User: I have two sequences to work from.
Target, a 4-vinyl reductase 4VR domain-containing protein from Alphaproteobacteria: MDLSRSFHQRLSITPKKGEMRDGAIRYLMMRPDVLMGMFARLDGHTRSEALAALTASVAENGGKSVKAYRDSGATDPGAMMQTIADTSAELGWGIWSFDTIGPDRIEVSVENSPFAVAFGVSDRPICAPIKGMLSAIGPLLLDCATVEVTEITCHAEIGGGPCRFTLKGSNS
Starting binder, an 82-residue minibinder: SRRLERRLAEVFRRGPSPESRNPERFARLANDVDDAIRERWRRSGGSPEAQALADDVHVGVRAAIRERNIEALEVLLEAARA

Modelled complex:
């Protein structure tokens, strides 16, 4: 993976195979209203379990992406934050901003989350993929084996402003 | 803190007022709380005291949003700015 090239420049689109790739990583294009509409059809309990499963899947499989980024030059927290913010914008996952003030905490603000915008009005945080990706990068960013990610405010819950997350490391 | 927890408990017990049905004001106030506590945390240089307050405020924000209670957000904003 060549991080001197943007995600869009690296993306290989092969219509004859019906395939989109960034090197070894396969992507698909899916409308966020189609994806989030699935969760809107689930009752409250099932919806929470499905969102948690999506977060866990992104955290596990996003860890493979984190390794690829590290192997390609994003070897410190600042470089990783920049790579994730740039790639997320090009993936259409909104505009991510990181705020690292203390030694064991990061705040992340995401403007224009496709998950929140497409879902509409929610009685709970629904940016599960973003939470999953933050869970995947958190240990690198905080140099902690255990990092808790919480979506504090979700645009879909409050009807305005960004989605906001905290990453909290623990030294246990 | 105990004082913040007691104030929030009183506000939640009374339930949301009609003002909580104003979606623009609700969203603005929730964002103001988040901005205020982040600015306080930044000014402190990430002190343990500011971190603990931020944790308490964030727990309160989640509860205020879940209960759709704008008065709880007002209490949280006051705590963040105190």
């Amino acid at each position: 993976m060549d991080l001197s090239r943007s995600f869009h420049q690296r993306l290989s689109i092969t219509p004859k195979k019906g395939e989109m790739r960034d090197g070894a990583i396969r992507y698909l294009m899916m409308r966020p209203d189609v994806l989030m509409g699935m969760f809107a059809r689930l009752d409250g309990h099932t919806r929470s379990e499905a969102l948690a499963a999506l977060t866990a899947s992104v955290a596990e499989n996003g860890g493979k992406s984190v390794k690829a980024y590290r192997d390609s030059g994003a070897t410190d927290p600042g470089a990783m934050m920049q790579t994730i913010a740039d790639t997320s914008a090009e993936l259409g996952w909104g505009i991510w901003s990181f705020d690292t003030i203390g030694p064991d905490r990061i705040e992340v603000s995401v403007e224009n989350s496709p998950f929140a915008v497409a879902f509409g009005v929610s009685d709970r945080p629904i940016c599960a993929p973003i939470k999953g990706m933050l869970s995947a990068i958190g240990p690198l960013l905080l140099d902690c084996a255990t990092v808790e990610v919480t979506e504090i405010t979700c645009h879909a819950e409050i009807g305005g402003g960004p989605c906001r997350f905290t990453l909290k490391g623990s030294n246990s | 803190s105990r004082r913040l927890e007691r104030r929030l408990a009183e506000v939640f017990r009374r339930g949301p007022s009609p003002e909580s049905r104003n979606p623009e004001r609700f969203a603005r106030l929730a964002n103001d709380v988040d901005d205020a506590i982040r600015e306080r945390w930044r000014r402190s240089g990430g002190s343990p005291e500011a971190q603990a307050l931020a944790d308490d405020v964030h727990v309160g924000v989640r509860a205020a949003i879940r209960e759709r209670n704008i008065e709880a957000l007002e209490v949280l904003l006051e705590a963040a700015r105190a």
Where do they meet?

Reply: The binder uses its second and third helices. Its Phe26, Ala27 and Ala30 rest on target Ile158, while its Trp41 lies over the target strand containing Ile101, Arg105 and Glu107. Binder Arg62 and Ile65 cover target Ile152, Thr153 and Glu157. The site mixes greasy patches with charges of both signs: Asp99, Asp104, Glu107 and Glu157 against Arg105, Arg164 and Lys168. A structure prediction model produced the structures and binding outcomes discussed here; none were measured.

User: Start with Trp41Tyr on helix 2. What does it do?

Reply: It performs level with the baseline in silico, so the baseline stays. Trp41 lies against target Ile101, Arg105 and Glu107; Tyr41 keeps the first two and loses Glu107. Both side chains are aromatic, which probably explains why so little changes.

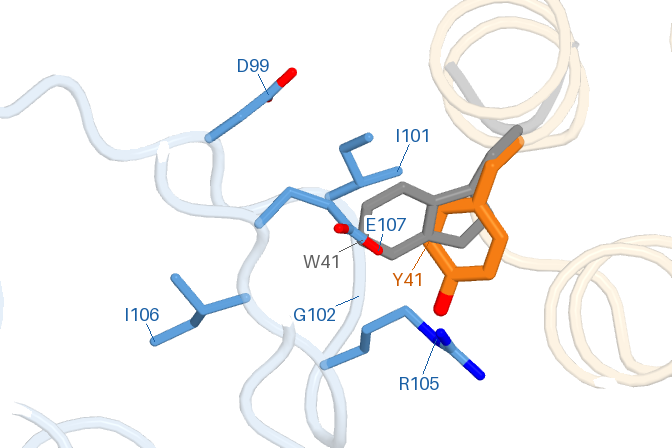
Binder Trp41Tyr beside target Ile101, Arg105 and Glu107, with the old side chain gray, the new one orange and the target blue. Dashes in these pictures mark polar contacts in a single prediction; some don't hold up in repeat predictions, and the text doesn't count them.

User: What about Arg42Met/Val61Phe, one substitution on each helix?

Reply: This variant underperforms by a wide margin in silico, and the baseline is kept. Arg42 forms a salt bridge with target Asp99 and lies on Ile101; Met42 keeps only the Ile101 contact. Phe61, like Val61, just grazes target Ile152 and Thr153. Losing a positive charge beside Asp99 likely hurts, but the pair can't show how much each substitution contributes.

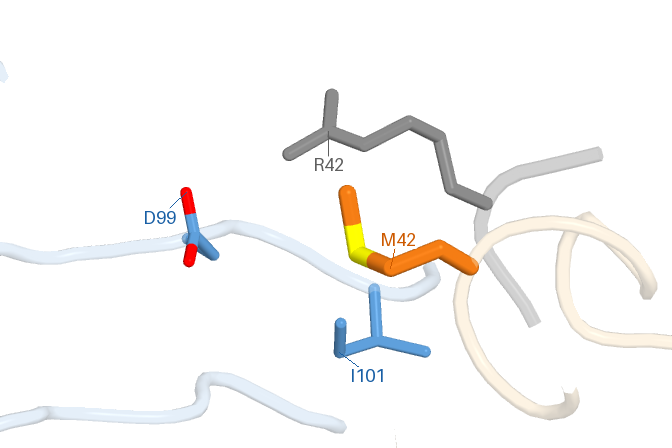
Binder Arg42Met beside target Asp99 and Ile101.

User: Next is Asp34Leu, mid-helix 2. Asp34 sits by target Arg164, doesn't it?

Reply: It does, with a salt bridge to Arg164 and a hydrogen bond to target Thr153. Even so, the leucine variant outperforms the baseline in silico and replaces it. Leu34 gives up both polar bonds, still covers Arg164 and gains contact with target Ile152. The likely reason is that a greasy side chain suits Ile152 better than a charged one.

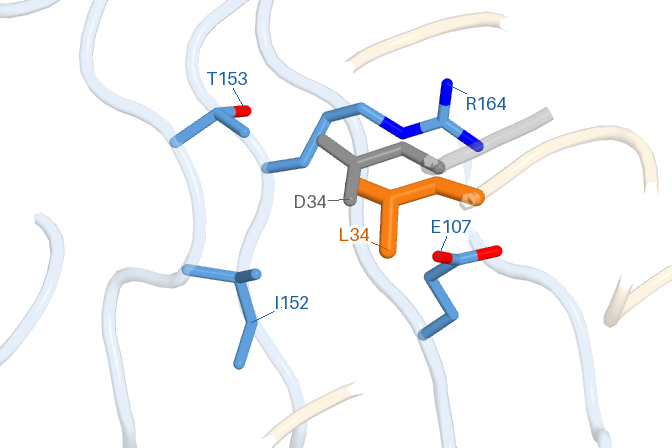
Binder Asp34Leu beside target Ile152, Thr153 and Arg164.

User: With Leu34 in place, how does Pro23Val/Asn31Arg fare?

Reply: It underperforms in silico, so the Leu34 design remains the baseline. Val23 settles on target Gly159, where Pro23 only brushes Ile158. Asn31 hydrogen-bonds to target Arg164; Arg31 merely comes near it. Placing one positive charge by another is a plausible cause, though the two substitutions aren't separated.

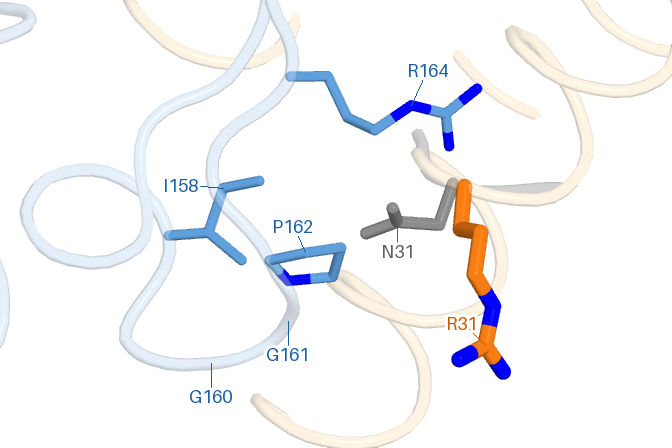
Binder Asn31Arg beside target Ile158, Pro162 and Arg164.

User: Does Trp41Tyr behave any differently now that residue 34 is leucine?

Reply: Yes. Here it outperforms the baseline in silico and is carried forward. In the Leu34 design, Trp41 lies on target Thr100, Ile101 and Gly102 and hydrogen-bonds to the backbone of Ile101. Tyr41 rests on Ile101 and Arg105 and hydrogen-bonds to target Asp104, a bond absent when the same substitution is made in the starting design. That bond may account for the difference.

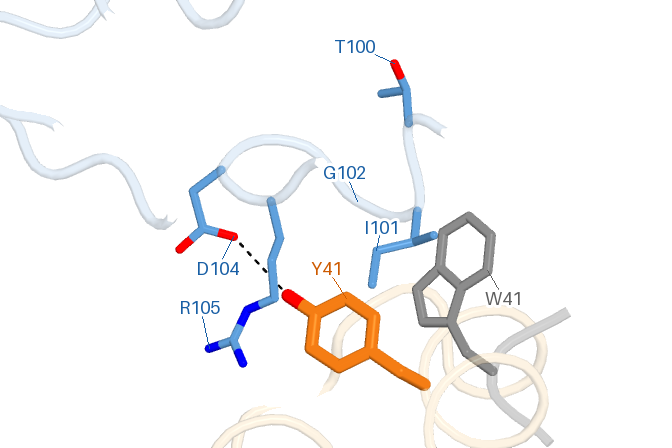
Binder Trp41Tyr, in the Leu34 design, beside target Ile101, Asp104 and Arg105.

User: And Pro23Arg, alone, at the start of helix 2?

Reply: The variant matches the baseline in silico and isn't adopted. Pro23 skims target Ile158 and Gly159; Arg23 does the same and also comes near Glu157. No firm contact is made or lost, which fits the flat result.

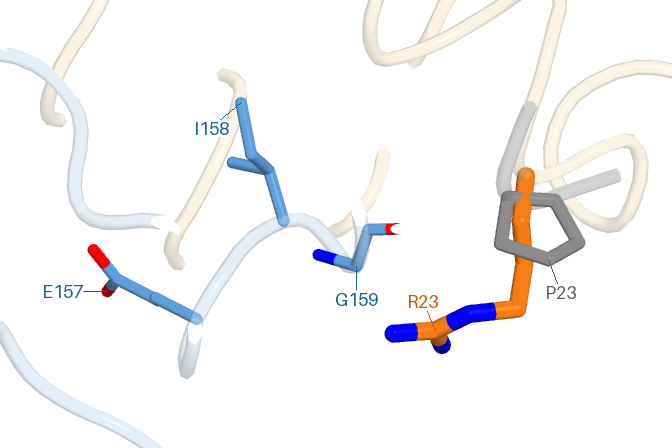
Binder Pro23Arg beside target Glu157, Ile158 and Gly159.

User: Now Arg38Glu/Ala54Met. One reverses a charge on helix 2, the other enlarges a side chain on helix 3.

Reply: Together they outperform the baseline in silico and become part of it. Arg38 pairs with target Asp99 but sits near the positive Arg164. Glu38 reverses this, pairing with Arg164 while sitting near the acidic Asp99 and Glu107. Ala54 hardly reaches target Arg105, whereas Met54 covers both Arg105 and Ile101. The extra greasy contact may help, but the gain belongs to the pair.

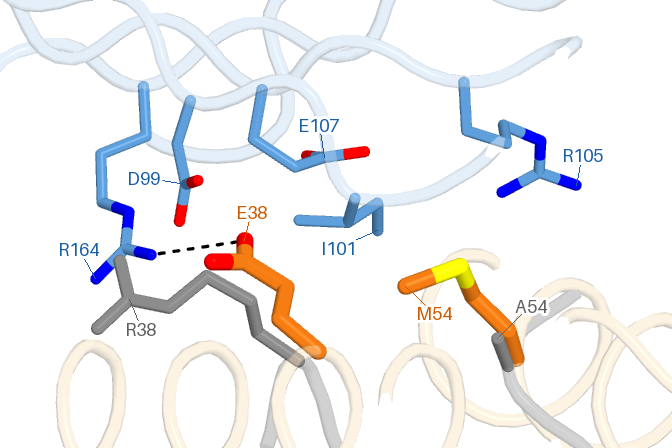
Binder Arg38Glu/Ala54Met beside target Asp99, Ile101, Arg105, Glu107 and Arg164.

User: What if residue 38 loses its charge, as in Glu38Tyr/Val61Ile?

Reply: That variant is on a par with the baseline in silico, so nothing changes. Tyr38 still lies on target Ile101 and Glu107 but loses the salt bridge to Arg164. It also removes a negative charge from beside Asp99 and Glu107, so the two effects may offset each other. Ile61 only skims target Ile152, where Val61 makes fuller contact.

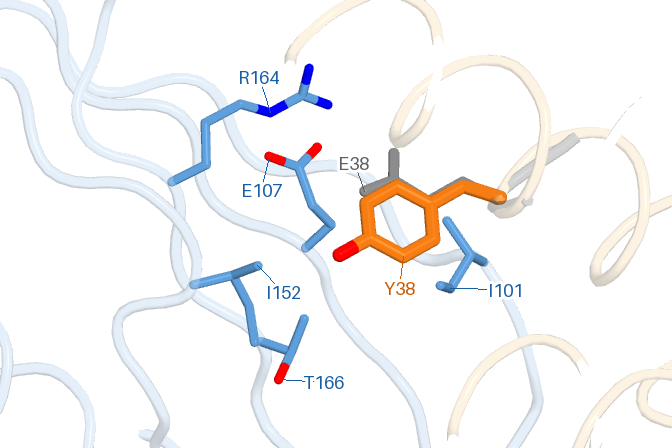
Binder Glu38Tyr beside target Ile101, Glu107 and Arg164.

User: How about Arg62His on helix 3?

Reply: It underperforms in silico, and Arg62 stays. Arg62 does several jobs: a salt bridge with target Glu157, a hydrogen bond to the backbone of Ile152, and contact with Pro125 and Ile152. His62 keeps only Ile152. Histidine is shorter and usually carries little positive charge, so it probably can't replace arginine here.

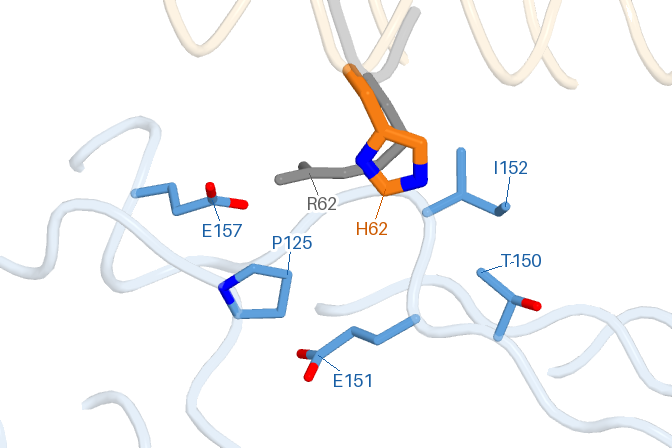
Binder Arg62His beside target Pro125, Ile152 and Glu157.

User: Pro23Ile/Val61Trp adds bulk at two positions. What happens?

Reply: The variant underperforms by a wide margin in silico, and the binder is predicted to dock differently. In that altered pose, Ile23 rests on target Thr153, Glu157 and Ile158, and Trp61 on Thr150 and Ile152. These contacts look reasonable, so they don't explain the loss. Trp61 may be too large for the original arrangement, but the pair leaves that open. The baseline stands.

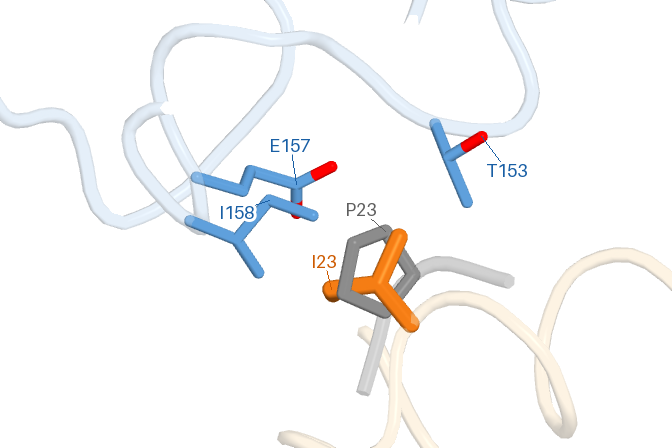
Binder Pro23Ile beside target Thr153, Glu157 and Ile158, with the earlier binder laid onto the variant's pose.

User: Then a small polar change, Ala30Asn, in the middle of helix 2?

Reply: It underperforms by a wide margin in silico, again with a changed pose, and is dropped. Ala30 sits close to target Thr153 and Ile158 without firm contact. Asn30 ends up elsewhere, hydrogen-bonding to the backbone of target Ile101 and touching Pro103. Asparagine is larger and more polar than alanine, which may not suit the original spot.

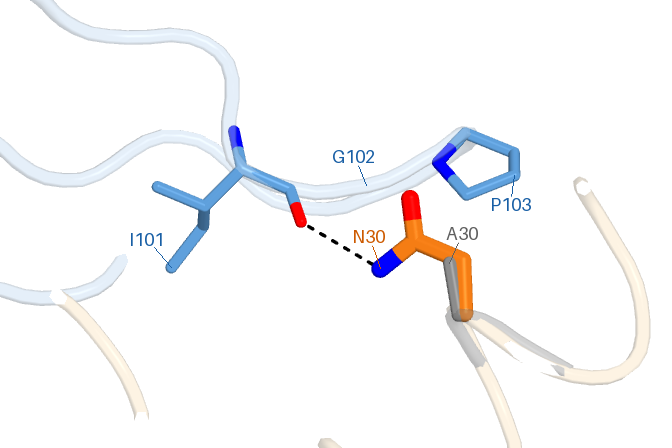
Binder Ala30Asn beside target Ile101, Gly102 and Pro103, with the earlier binder laid onto the variant's pose.

User: Arg68 sits in a loop after helix 3. What does Arg68Val do?

Reply: It underperforms by a wide margin in silico: the model no longer places the binder with any confidence. In the baseline, Arg68 hydrogen-bonds to the backbone of target Glu157 and Ile158 and lies against Ile158. Valine's side chain can't form hydrogen bonds, a likely reason for the loss. Arg68 is retained.

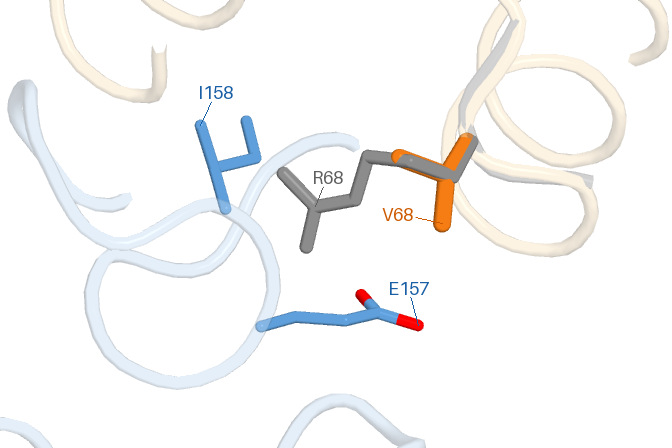
Binder Arg68Val beside target Glu157 and Ile158, laid onto the earlier design's pose.

User: Does shortening the acid at position 38, with Glu38Asp, matter?

Reply: Hardly: the variant performs about as well as the baseline in silico, which is left as it is. Asp38 keeps the salt bridge to target Arg164 and the contacts with Ile101 and Glu107. The charge is the same, which fits the similar result.

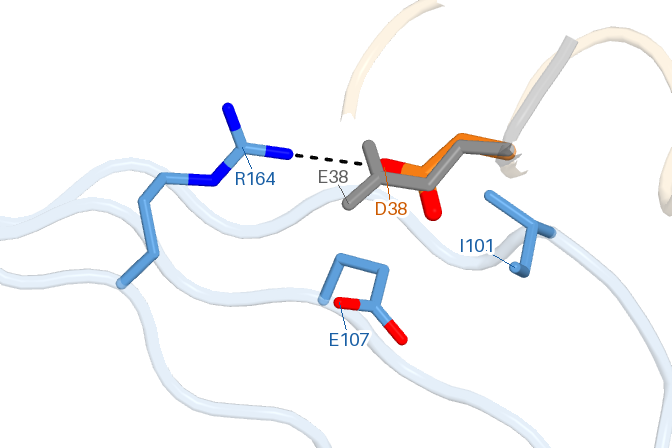
Binder Glu38Asp beside target Ile101, Glu107 and Arg164.

User: And if Leu34 is trimmed, as Leu34Ala?

Reply: The alanine variant underperforms in silico, so Leu34 remains. Leu34 covers target Ile152 and Arg164, while Ala34 reaches only Arg164. Binder Phe26 also loses its contact with target Ile158. The smaller side chain probably buries less greasy surface.

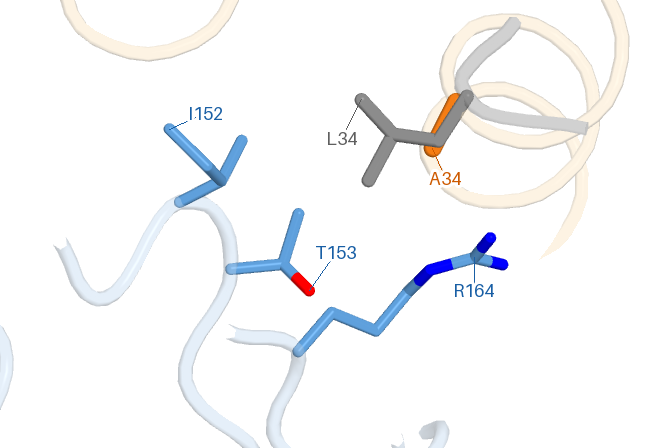
Binder Leu34Ala beside target Ile152 and Arg164.

User: What of Ile65His, facing target Ile158 from helix 3?

Reply: This one underperforms in silico too, leaving the baseline unchanged. Ile65 touches target Thr153, Glu157 and Ile158; His65 keeps the first two but loses Ile158. A more polar ring is probably a poorer match for that isoleucine.

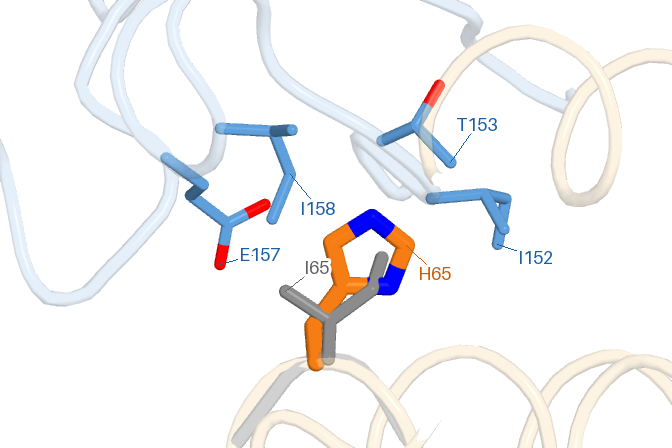
Binder Ile65His beside target Thr153, Glu157 and Ile158.

User: Consider Glu38Arg/Tyr41Arg, two positive charges on helix 2.

Reply: It underperforms by a wide margin in silico and is not carried forward. Arg38 pairs with target Asp99 but sits near Arg164. Arg41 still covers Ile101 and Arg105, yet loses Tyr41's hydrogen bond to Asp104 and puts its charge beside that of Arg105. Repulsion is a likely factor, though the pair doesn't assign blame to either substitution.

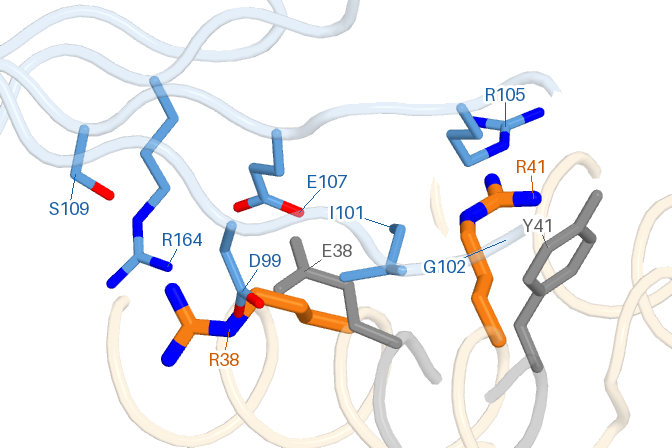
Binder Glu38Arg/Tyr41Arg beside target Asp99, Ile101, Arg105, Glu107 and Arg164.

User: Which design comes out best overall?

Reply: The one carrying Asp34Leu, Trp41Tyr, Arg38Glu and Ala54Met. It outperforms the starting design by a wide margin in silico, and its interface is predicted with confidence.
Final binder: SRRLERRLAEVFRRGPSPESRNPERFARLANDVLDAIEERYRRSGGSPEAQALMDDVHVGVRAAIRERNIEALEVLLEAARA

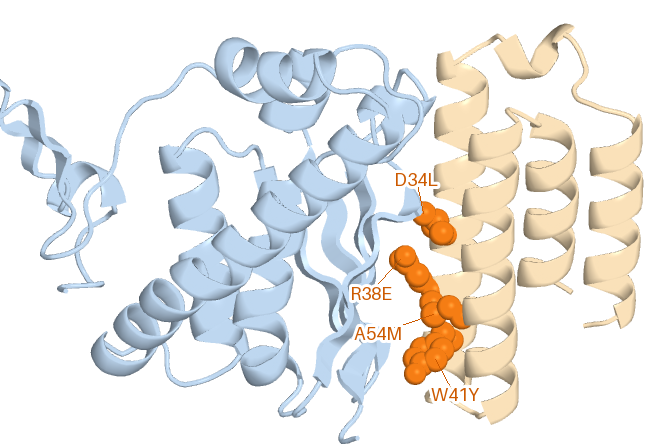
The whole final complex, with the target pale blue, the binder pale orange and the side chains that differ from the start shown as orange spheres.

User: So what does this target want from a binder?

Reply: The predictions favor greasy side chains over the target's isoleucines. Leucine at 34 does better than aspartate or alanine beside Ile152, and isoleucine at 65 does better than histidine beside Ile158. They also favor arginine at 62 and 68, where it reaches Glu157 and the backbone of Ile152 and Ile158. Arg42 probably matters for pairing with Asp99, but its loss is seen only alongside Val61Phe.

Tyrosine suits position 41 once Leu34 is present, giving an aromatic surface for Ile101 and a hydrogen bond to Asp104. Met54 looks useful, though it is seen to help only together with Glu38. Position 38 is forgiving: aspartate matches glutamate, and so does tyrosine when paired with Val61Ile.

As for what to avoid, Ala30 should not become asparagine. Added positive charge near Arg105 or Arg164 looks risky, as does a large aromatic at 61, but those cases all come from paired substitutions. Position 23 tolerates arginine, so it seems a poor place to look for large gains. Whether any of these designs binds in reality remains unknown.